The binder covers a mostly helical surface on the target, a nucleotidyl transferase AbiEii/AbiGii toxin family protein from unclassified Bdellovibrionales. Aliphatic side chains lie on one side of a short loop and a pair of phenylalanines on the other, with charged residues among them.

Target sequence: MKTLDIKLMKKFLKLAGSELAGEWLLVGGTLLPAIGLLVRTTVDIDIVGLGPKERAQTLELMQIADKLGLSIESINQAAAFFLKNVKHQKSDLIPIVKGPKATVFRPSVWLYWSLKIKRLSESDLIDCKEYFQFCRNSGDEIEIKALKQLVVSTARKTAEADRTARLQSLLRLL

The starting design is a 74-residue minibinder that lays two helices across this surface: MKEEEKKSLKMIRQAKKQIRKNAEDFDKEFEELEKSPGSDEEEALKFAEEWQKFISRDFKTLRKLEEQYDELSQ

Here is the predicted structure of the unmutated complex.
């Protein structure tokens, strides 16, 4: 099974820009290699079509993965379900590839945290911290108050001590 | 183009059409699941896993058909 490294992920994004149509969001563990962060290896390609016409392009996604020798079982659209449950704005979508027919976005730090914070495993915590630092260093406009509200509101809904400690760790970053 | 090659291309087109239709059906069913109340996260993940198996099987069938076409067209 071939894993995604930074070089393969850049090739995937280039093909996505040239062979897909519409608007796409890169999420999950694939986001970090795509922006050049070597946190850990992944086998999943978490790219989500932002509308139904994009999401119907599963064949095209599998063809891109197959061309690059990646496992077609790595293509996963389940993140689309979780994305629809998070109300986000145009400013939460930051373009990273502009191709002839398709644009691939990365999320704002608020959107990324929103998708991770329900579970916030130990690896999710590391990813959230790494992505926050990347976004800050990239000059993104970061709504600190909105991030604090996201973390505080989530902490009020949890009784698990380990998860509460991880949420406090994120809060200290702000 | 030989008749066998034309039949093989037709099978390939139908296989691609079926994959696209299944992806569209997946999206519609996924949206219906989102409207359901309750603890739908576990159901959504199970649904996505089932769709991944069907789509992967269909893609492997398409790949085999394309290999057969390549052999006919040599």
């Amino acid at each position: 099974m071939k894993t995604l490294d930074i070089k393969l992920m850049k090739k995937f994004l280039k093909l996505a820009g040239s062979e897909l149509a519409g608007e796409w969001l890169l999420v999950g563990g694939t986001l970090l290699p795509a922006i050049g962060l070597l946190v850990r290896t992944t086998v999943d390609i978490d790219i989500v079509g932002l509308g139904p016409k994009e999401r119907a392009q599963t064949l095209e996604l599998m063809q891109i993965a197959d061309k690059l020798g990646l496992s077609i079982e790595s293509i996963n659209q389940a993140a689309a379900f979780f994305l629809k449950n998070v109300k986000h704005q145009k400013s939460d979508l930051i373009p990273i590839v502009k191709g002839p027919k398709a644009t691939v976005f990365r999320p704002s730090v608020w959107l990324y945290w929103s998708l991770k914070i329900k579970r916030l495993s130990e690896s999710d915590l590391i990813d959230c911290k790494e992505y926050f630092q990347f976004c800050r260093n990239s000059g993104d406009e970061i709504e600190i108050k909105a991030l604090k509200q996201l973390v505080v509101s989530t902490a009020r809904k949890t009784a698990e001590a380990d998860r509460t400690a991880r949420l406090q760790s994120l809060l200290r970053l702000l | 183009m030989k008749e066998e090659e034309k039949k093989s291309l037709k099978m390939i087109r139908q296989a691609k059409k079926q994959i696209r239709k299944n992806a569209e059906d997946f999206d519609k069913e996924f949206e219906e699941l989102e409207k359901s109340p309750g603890s739908d996260e576990e159901e959504a993940l199970k649904f996505a896993e089932e769709w991944q198996k069907f789509i992967s099987r269909d893609f492997k069938t398409l790949r085999k058909l394309e290999e057969q076409y390549d052999e006919l067209s040599q």

All structures and shifts in binding described here are computed, and none has been checked by experiment. Each candidate makes changes to the reference, the best design so far. Residues belong to the binder unless attributed to the target.

## Candidate 1

E31D shortens a helix 1 glutamate that pairs with target Arg55 and Lys84. On helix 2, A48H replaces an alanine against target Ala78, and R63K an arginine paired with target Asp66. The candidate comes out ahead in the prediction and becomes the reference.

His48 spreads over target Asn76, Gln77 and Ala78, hydrogen bonding to the backbone of the latter two. Lys63 keeps its salt bridge, while Asp31 retains only the one to target Lys84. The fuller grip on the loop may explain the gain, although no change is isolated.

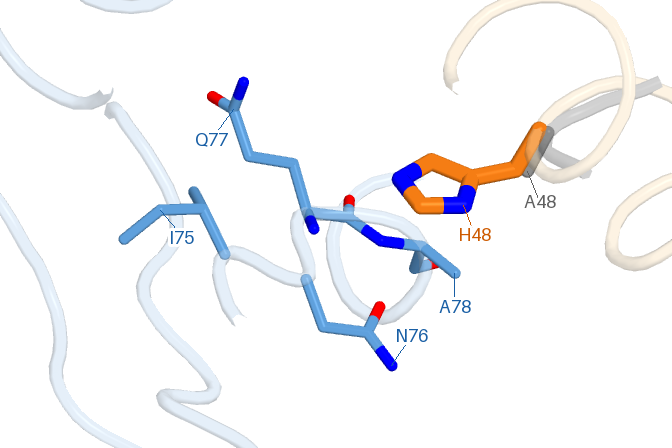
A48H beside target Asn76, Gln77 and Ala78, with the old side chain gray, the new one orange and target residues blue. In every panel, a dashed line is a polar contact in that particular model; the text goes by what most predictions agree on, which may be fewer bonds.

## Candidate 2

R20H and K60R alter the salt-bridge partners of target Glu60 and Glu73, respectively. Predicted binding is stronger, and both changes carry forward.

His20 lies against target Leu59 and Glu60, hydrogen bonding to the latter. Arg60 preserves its salt bridge and also reaches target Ile72. Both add packing while keeping a polar contact, which plausibly helps.

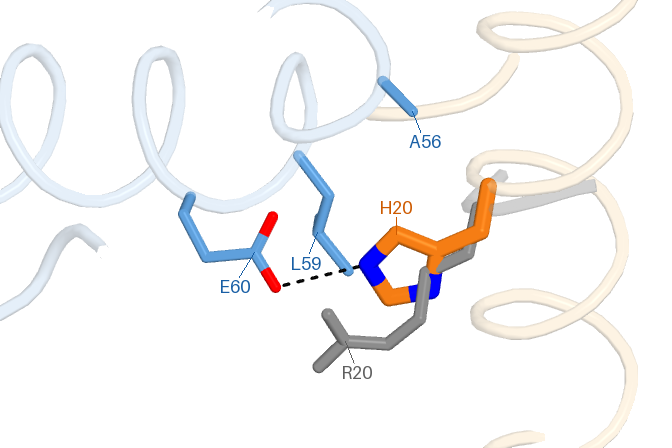
R20H near target Ala56, Leu59 and Glu60.

## Candidate 3

E34D shortens a residue resting on target Phe81 and Lys84, and D40W enlarges a loop residue that grazes target Phe81. S56Y replaces a serine touching target Ile72 and hydrogen bonded to target Glu73. The set is expected to reduce affinity and is dropped.

Trp40 gains packing and Tyr56 bonds to the backbone of target Ile75, but Asp34 nearly leaves the interface and His48 loses part of its hold on the loop. These losses may outweigh the additions.

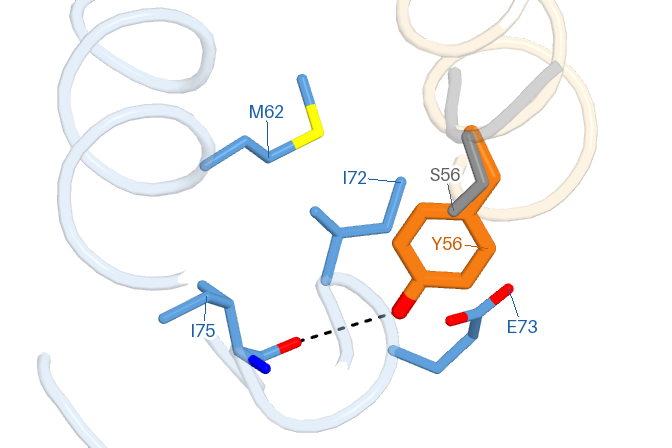
S56Y with target Met62, Ile72, Glu73 and Ile75.

## Candidate 4

L45F changes a leucine against target Phe82, and K63H the lysine paired with target Asp66. This candidate falls far behind in the prediction, so the reference stands.

Phe45 adds contact with target Ala78, but His63 hardly reaches target Asp66. Histidine is shorter than lysine and mostly neutral, making the lost salt bridge a likely cause.

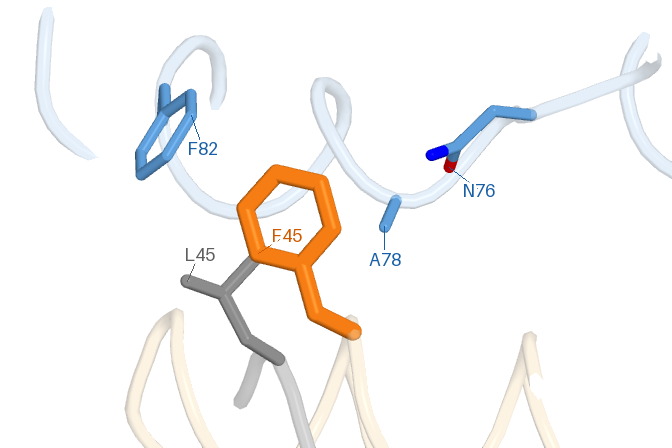
L45F beside target Asn76, Ala78 and Phe82.

## Candidate 5

F30W enlarges the ring lying on target Ala80 and Phe81, E41D shortens a side chain against target Phe82, and L62I alters one that skims target Leu59. By the model, the candidate is less likely to bind, and it is set aside.

Trp30 extends to target Ala78, and Asp41 forms a salt bridge with target Lys118. These contacts do not explain the decline.

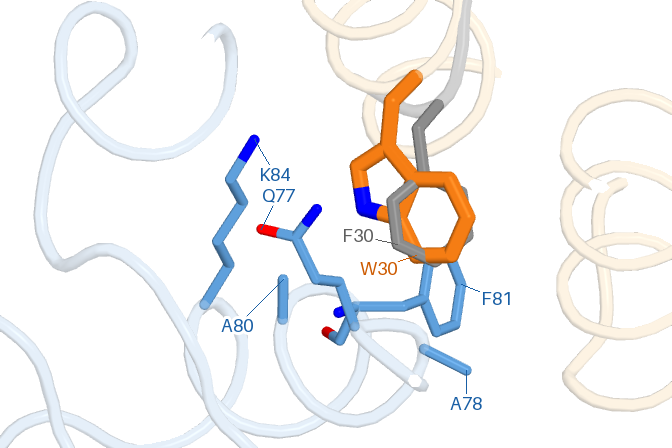
F30W near target Ala78, Ala80 and Phe81.

## Candidate 6

I55V trims a side chain against target Thr58 and Met62, while K63E reverses the charge paired with target Asp66. Predicted binding is much weaker, and neither change is kept.

Val55 holds the same partners, but Glu63 puts a negative charge next to target Asp66. Repulsion in place of attraction is the probable cost.

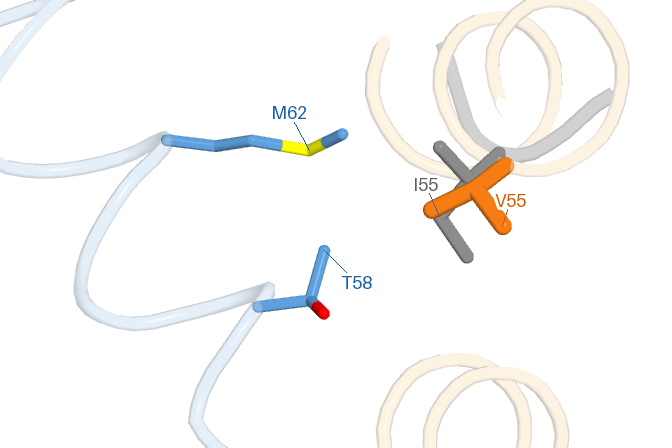
I55V against target Thr58 and Met62.

## Candidate 7

E24K changes a residue that only brushes target Ala56. F59Q removes a ring nestled among target Leu59, Met62, Gln63, Asp66 and Ile72. The pair is expected to reduce affinity greatly and is discarded.

Lys24 makes no lasting contact, Gln59 touches only target Met62, and helix 1 contacts rearrange. A polar amide probably cannot replace the ring in this partly hydrophobic site, though Lys24 may contribute.

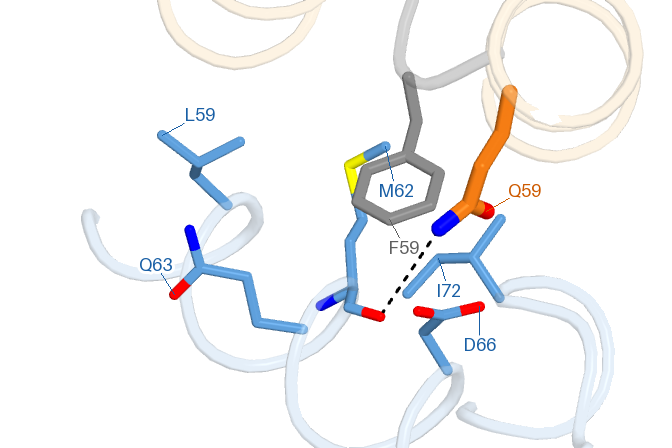
F59Q among target Leu59, Met62, Gln63, Asp66 and Ile72.

## Candidate 8

A44N replaces an alanine against target Phe81, and S56N the serine beside target Ile72 and Glu73. The candidate comes out behind in the prediction, leaving the reference in place.

Asn44 still meets target Phe81. Asn56 touches target Met62 and Ile72 but lacks the hydrogen bond to target Glu73, and His48 again loosens on the loop. Either loss could matter.

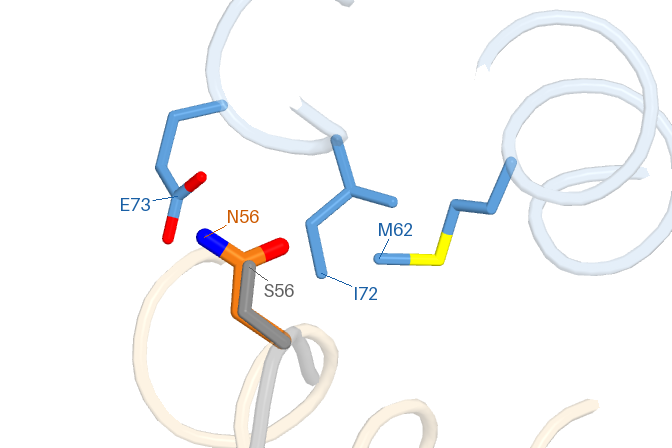
S56N with target Met62, Ile72 and Glu73.

## Candidate 9

K16H replaces a lysine lying on target Leu59, and E24K recurs at the edge of target Ala56. Q52G removes a side chain hydrogen bonded to the backbone of target Glu73 and Ile75. Predicted binding is weaker, and the changes are dropped.

Neither His16 nor Lys24 holds a contact, Gly52 scarcely meets the target, and the binder shifts. Glycine leaves a gap and tends to destabilize helices, which may compound the lost packing on target Leu59.

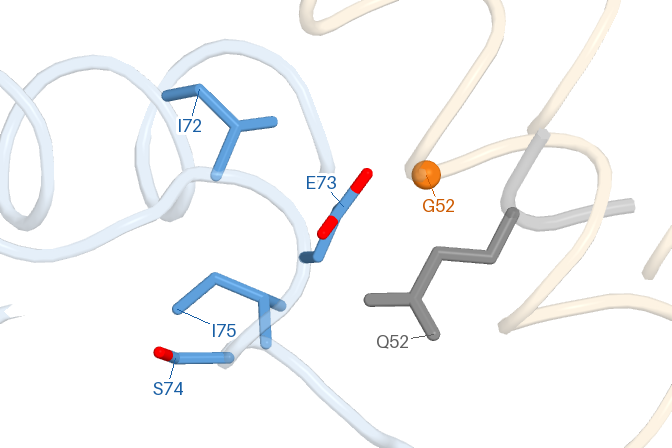
Q52G beside target Ile72, Glu73, Ser74 and Ile75.

## Candidate 10

F30G removes the ring on target Ala80 and Phe81, while S56I and R60K alter two residues that contact target Ile72 and Glu73. The candidate comes out about level in the prediction and is not adopted.

Ile56 keeps the packing without the hydrogen bond, and Gly30 and Lys60 make only glancing contact. Either the lost interactions are dispensable or the more hydrophobic Ile56 compensates.

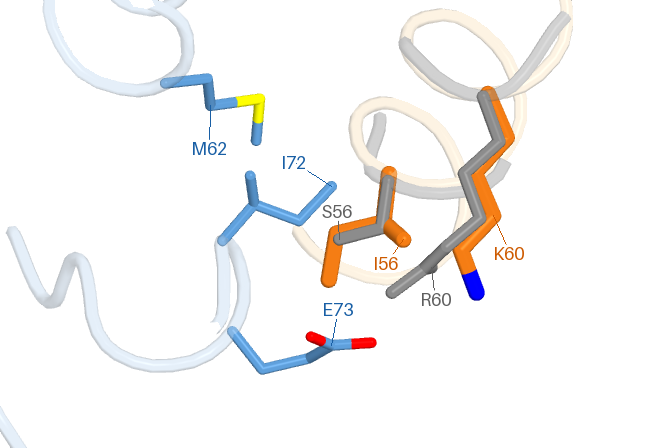
S56I and R60K near target Met62, Ile72 and Glu73.

## Candidate 11

H48E replaces the histidine on target Asn76, Gln77 and Ala78, and R60Y the arginine that touches target Ile72 and pairs with target Glu73. The model makes this candidate far less likely to bind, and it is discarded.

Glu48 keeps the backbone bond to target Gln77 but leaves target Asn76, and Tyr60 retains only the packing. Candidate 10 tolerates losing the same salt bridge, so poorer loop coverage or the bulk of tyrosine may matter more.

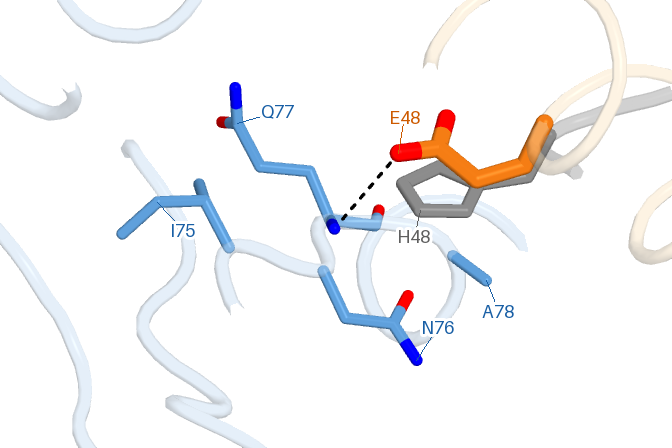
H48E beside target Asn76, Gln77 and Ala78.

## Candidate 12

K16W and D40Y put aromatic rings in place of the lysine on target Leu59 and the loop aspartate grazing target Phe81. Predicted binding is far weaker, so the reference holds.

Trp16 meets target Gln63 instead, and Tyr40 rests on target Phe81. The binder shifts, separating Ile19 from target Leu59 and His20 from target Glu60. The added bulk may unseat helix 1.

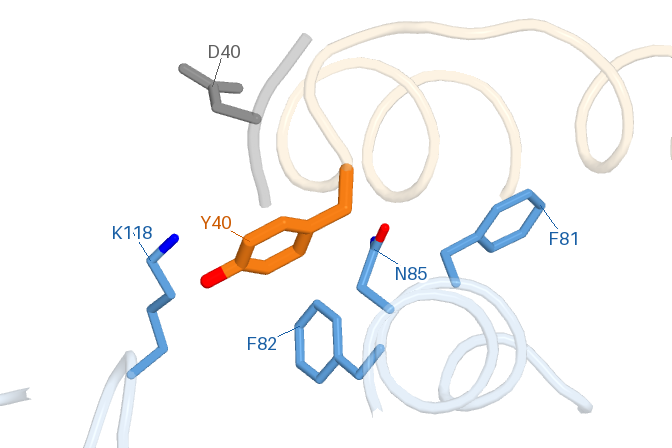
D40Y near target Phe81, Phe82, Asn85 and Lys118.

## Candidate 13

H20R changes the histidine on target Leu59 and Glu60, S56Y the serine on target Ile72 and Glu73, and K63Y the partner of target Asp66. The combination comes out far behind in the prediction and is dropped.

The binder cannot be placed reliably, so contacts offer no explanation. Losing the positive charge at position 63 is, however, shared with candidates 4 and 6.

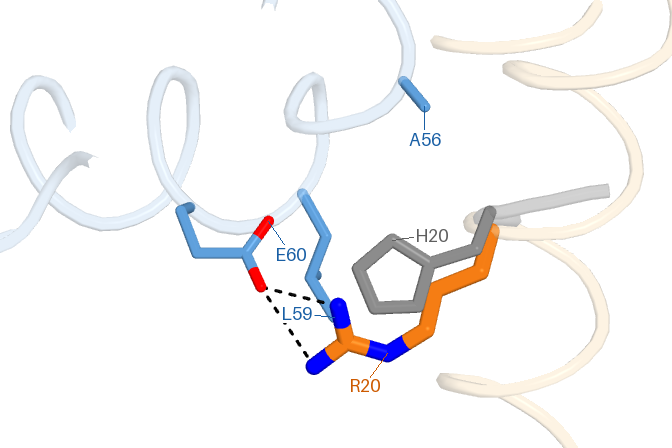
H20R with target Ala56, Leu59 and Glu60.

## Candidate 14

E34H replaces the glutamate on target Phe81 and Lys84, and I55L the isoleucine on target Thr58 and Met62. Together they are expected to enhance affinity, and both enter the reference.

His34 keeps both neighbors and adds a hydrogen bond to target Asn85, while Leu55 touches only target Thr58. A ring that can both pack and hydrogen bond may suit this edge, and leucine's preference for helices could also help.

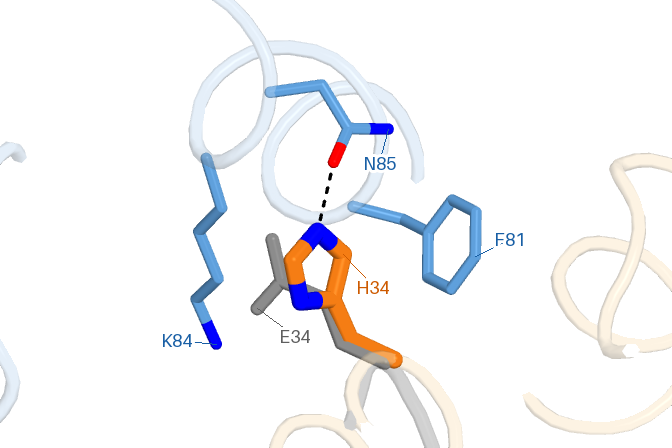
E34H beside target Phe81, Lys84 and Asn85.

## Candidate 15

H20R again replaces the histidine hydrogen bonded to target Glu60. D27V removes an aspartate paired with target Arg55, and Q52M a glutamine bonded to the backbone of target Glu73 and Ile75. By the model, this candidate is more likely to bind, and it becomes the reference.

Val27 lies on target Pro52, Arg55 and Ala56, and Met52 reaches target Thr58, Met62 and Ile75. Arg20 regains its salt bridge, while Asp31 picks up target Arg55. Broader nonpolar packing plausibly more than repays the lost polar bonds.

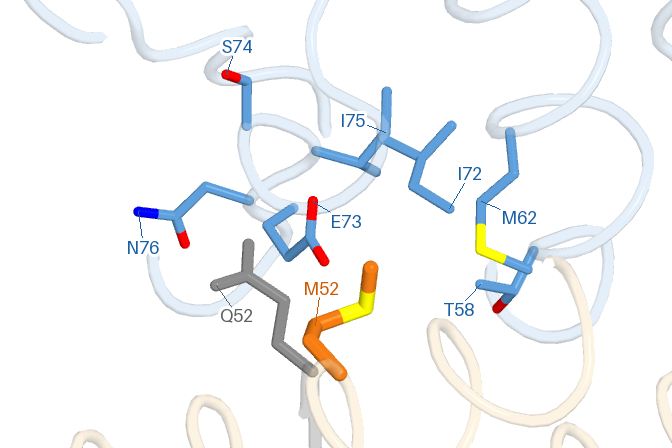
Q52M among target Thr58, Met62, Ile72 and Ile75.

## Candidate 16

S56R lengthens the residue on target Ile72 and Glu73, and E67N changes one with no stable target contact. Predicted binding is essentially unchanged, and the reference stays.

Arg56 keeps the same neighbors without forming a salt bridge, Asn67 remains unengaged, and Met52 loses target Ile75. The added positive charge seems to bring little.

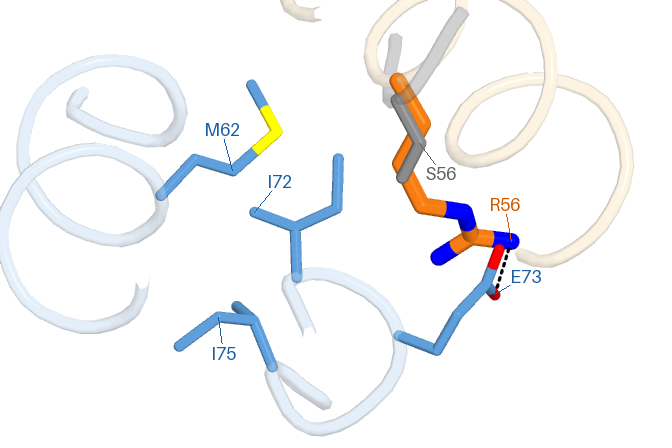
S56R near target Met62, Ile72, Glu73 and Ile75.

## Candidate 17

S8T and Q18I on helix 1 and Q68R on helix 2 all alter residues lacking persistent target contact. The candidate comes out behind in the prediction and is not kept.

The new side chains also stay off the target, yet Met52 loses target Ile75 and Ser56 loses target Glu73. An indirect effect is possible, but the cause is unclear.

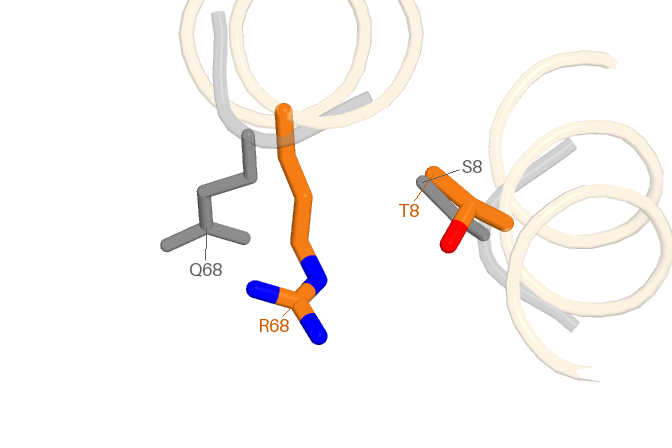
S8T and Q68R, with no target residue near enough to show.

## Candidate 18

R20E reverses the charge paired with target Glu60, and H34S shrinks the residue on target Phe81, Lys84 and Asn85. The model finds this candidate about as likely to bind as the reference, which is retained.

Glu20 still lies on target Leu59, despite the like charge nearby, and Ser34 touches only target Phe81. This tolerance suggests that the polar bonds at positions 20 and 34 are not essential.

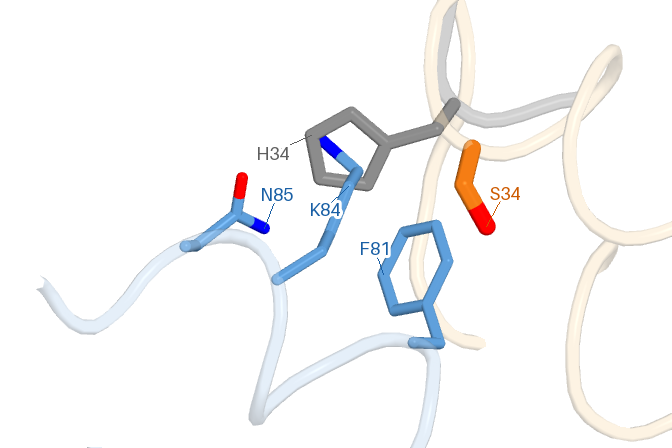
H34S beside target Phe81, Lys84 and Asn85.

## The final design and what the target favors

Candidate 15 is the best design overall, with predicted binding far stronger than at the start and a confidently modelled interface. It carries D27V, E31D, E34H, A48H, Q52M, I55L, K60R and R63K, with position 20 back to arginine.

Final sequence: MKEEEKKSLKMIRQAKKQIRKNAEDFVKEFDELHKSPGSDEEEALKFHEEWMKFLSRDFRTLKKLEEQYDELSQ

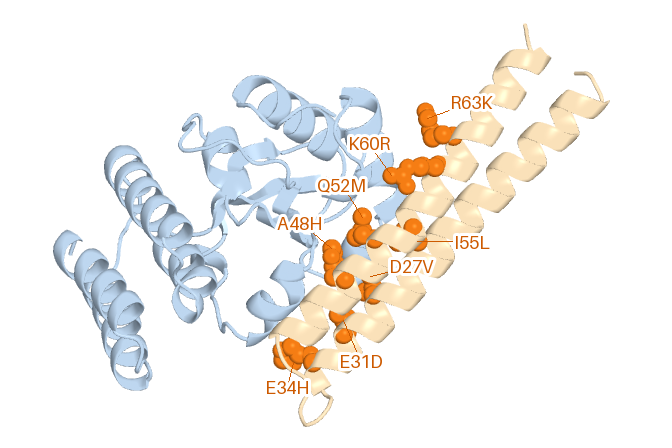
The final complex, with the target pale blue, the binder pale orange and side chains that differ from the start as orange spheres.

Because changes come in groups, individual roles remain inferences. On binder helix 2, the predictions favor a hydrophobic center: Phe59 among target Leu59, Met62 and Ile72, with Met52 and Leu55 beside target Thr58. They also favor histidine at position 48 against the target loop and, most consistently, a positive side chain at position 63 facing target Asp66.

On binder helix 1, they favor Lys16 and Ile19 against target Leu59, a small nonpolar residue at position 27, and an acid at position 31 facing target Arg55 and Lys84. Binder positions 20, 30, 34 and 56 accept some quite different side chains.

The predictions argue against a neutral or acidic residue at binder position 63, a polar replacement for Phe59, an acid at 48, glycine at 52, tyrosine at 56 or 60, and rings at 16 or 40, even where these add local contacts.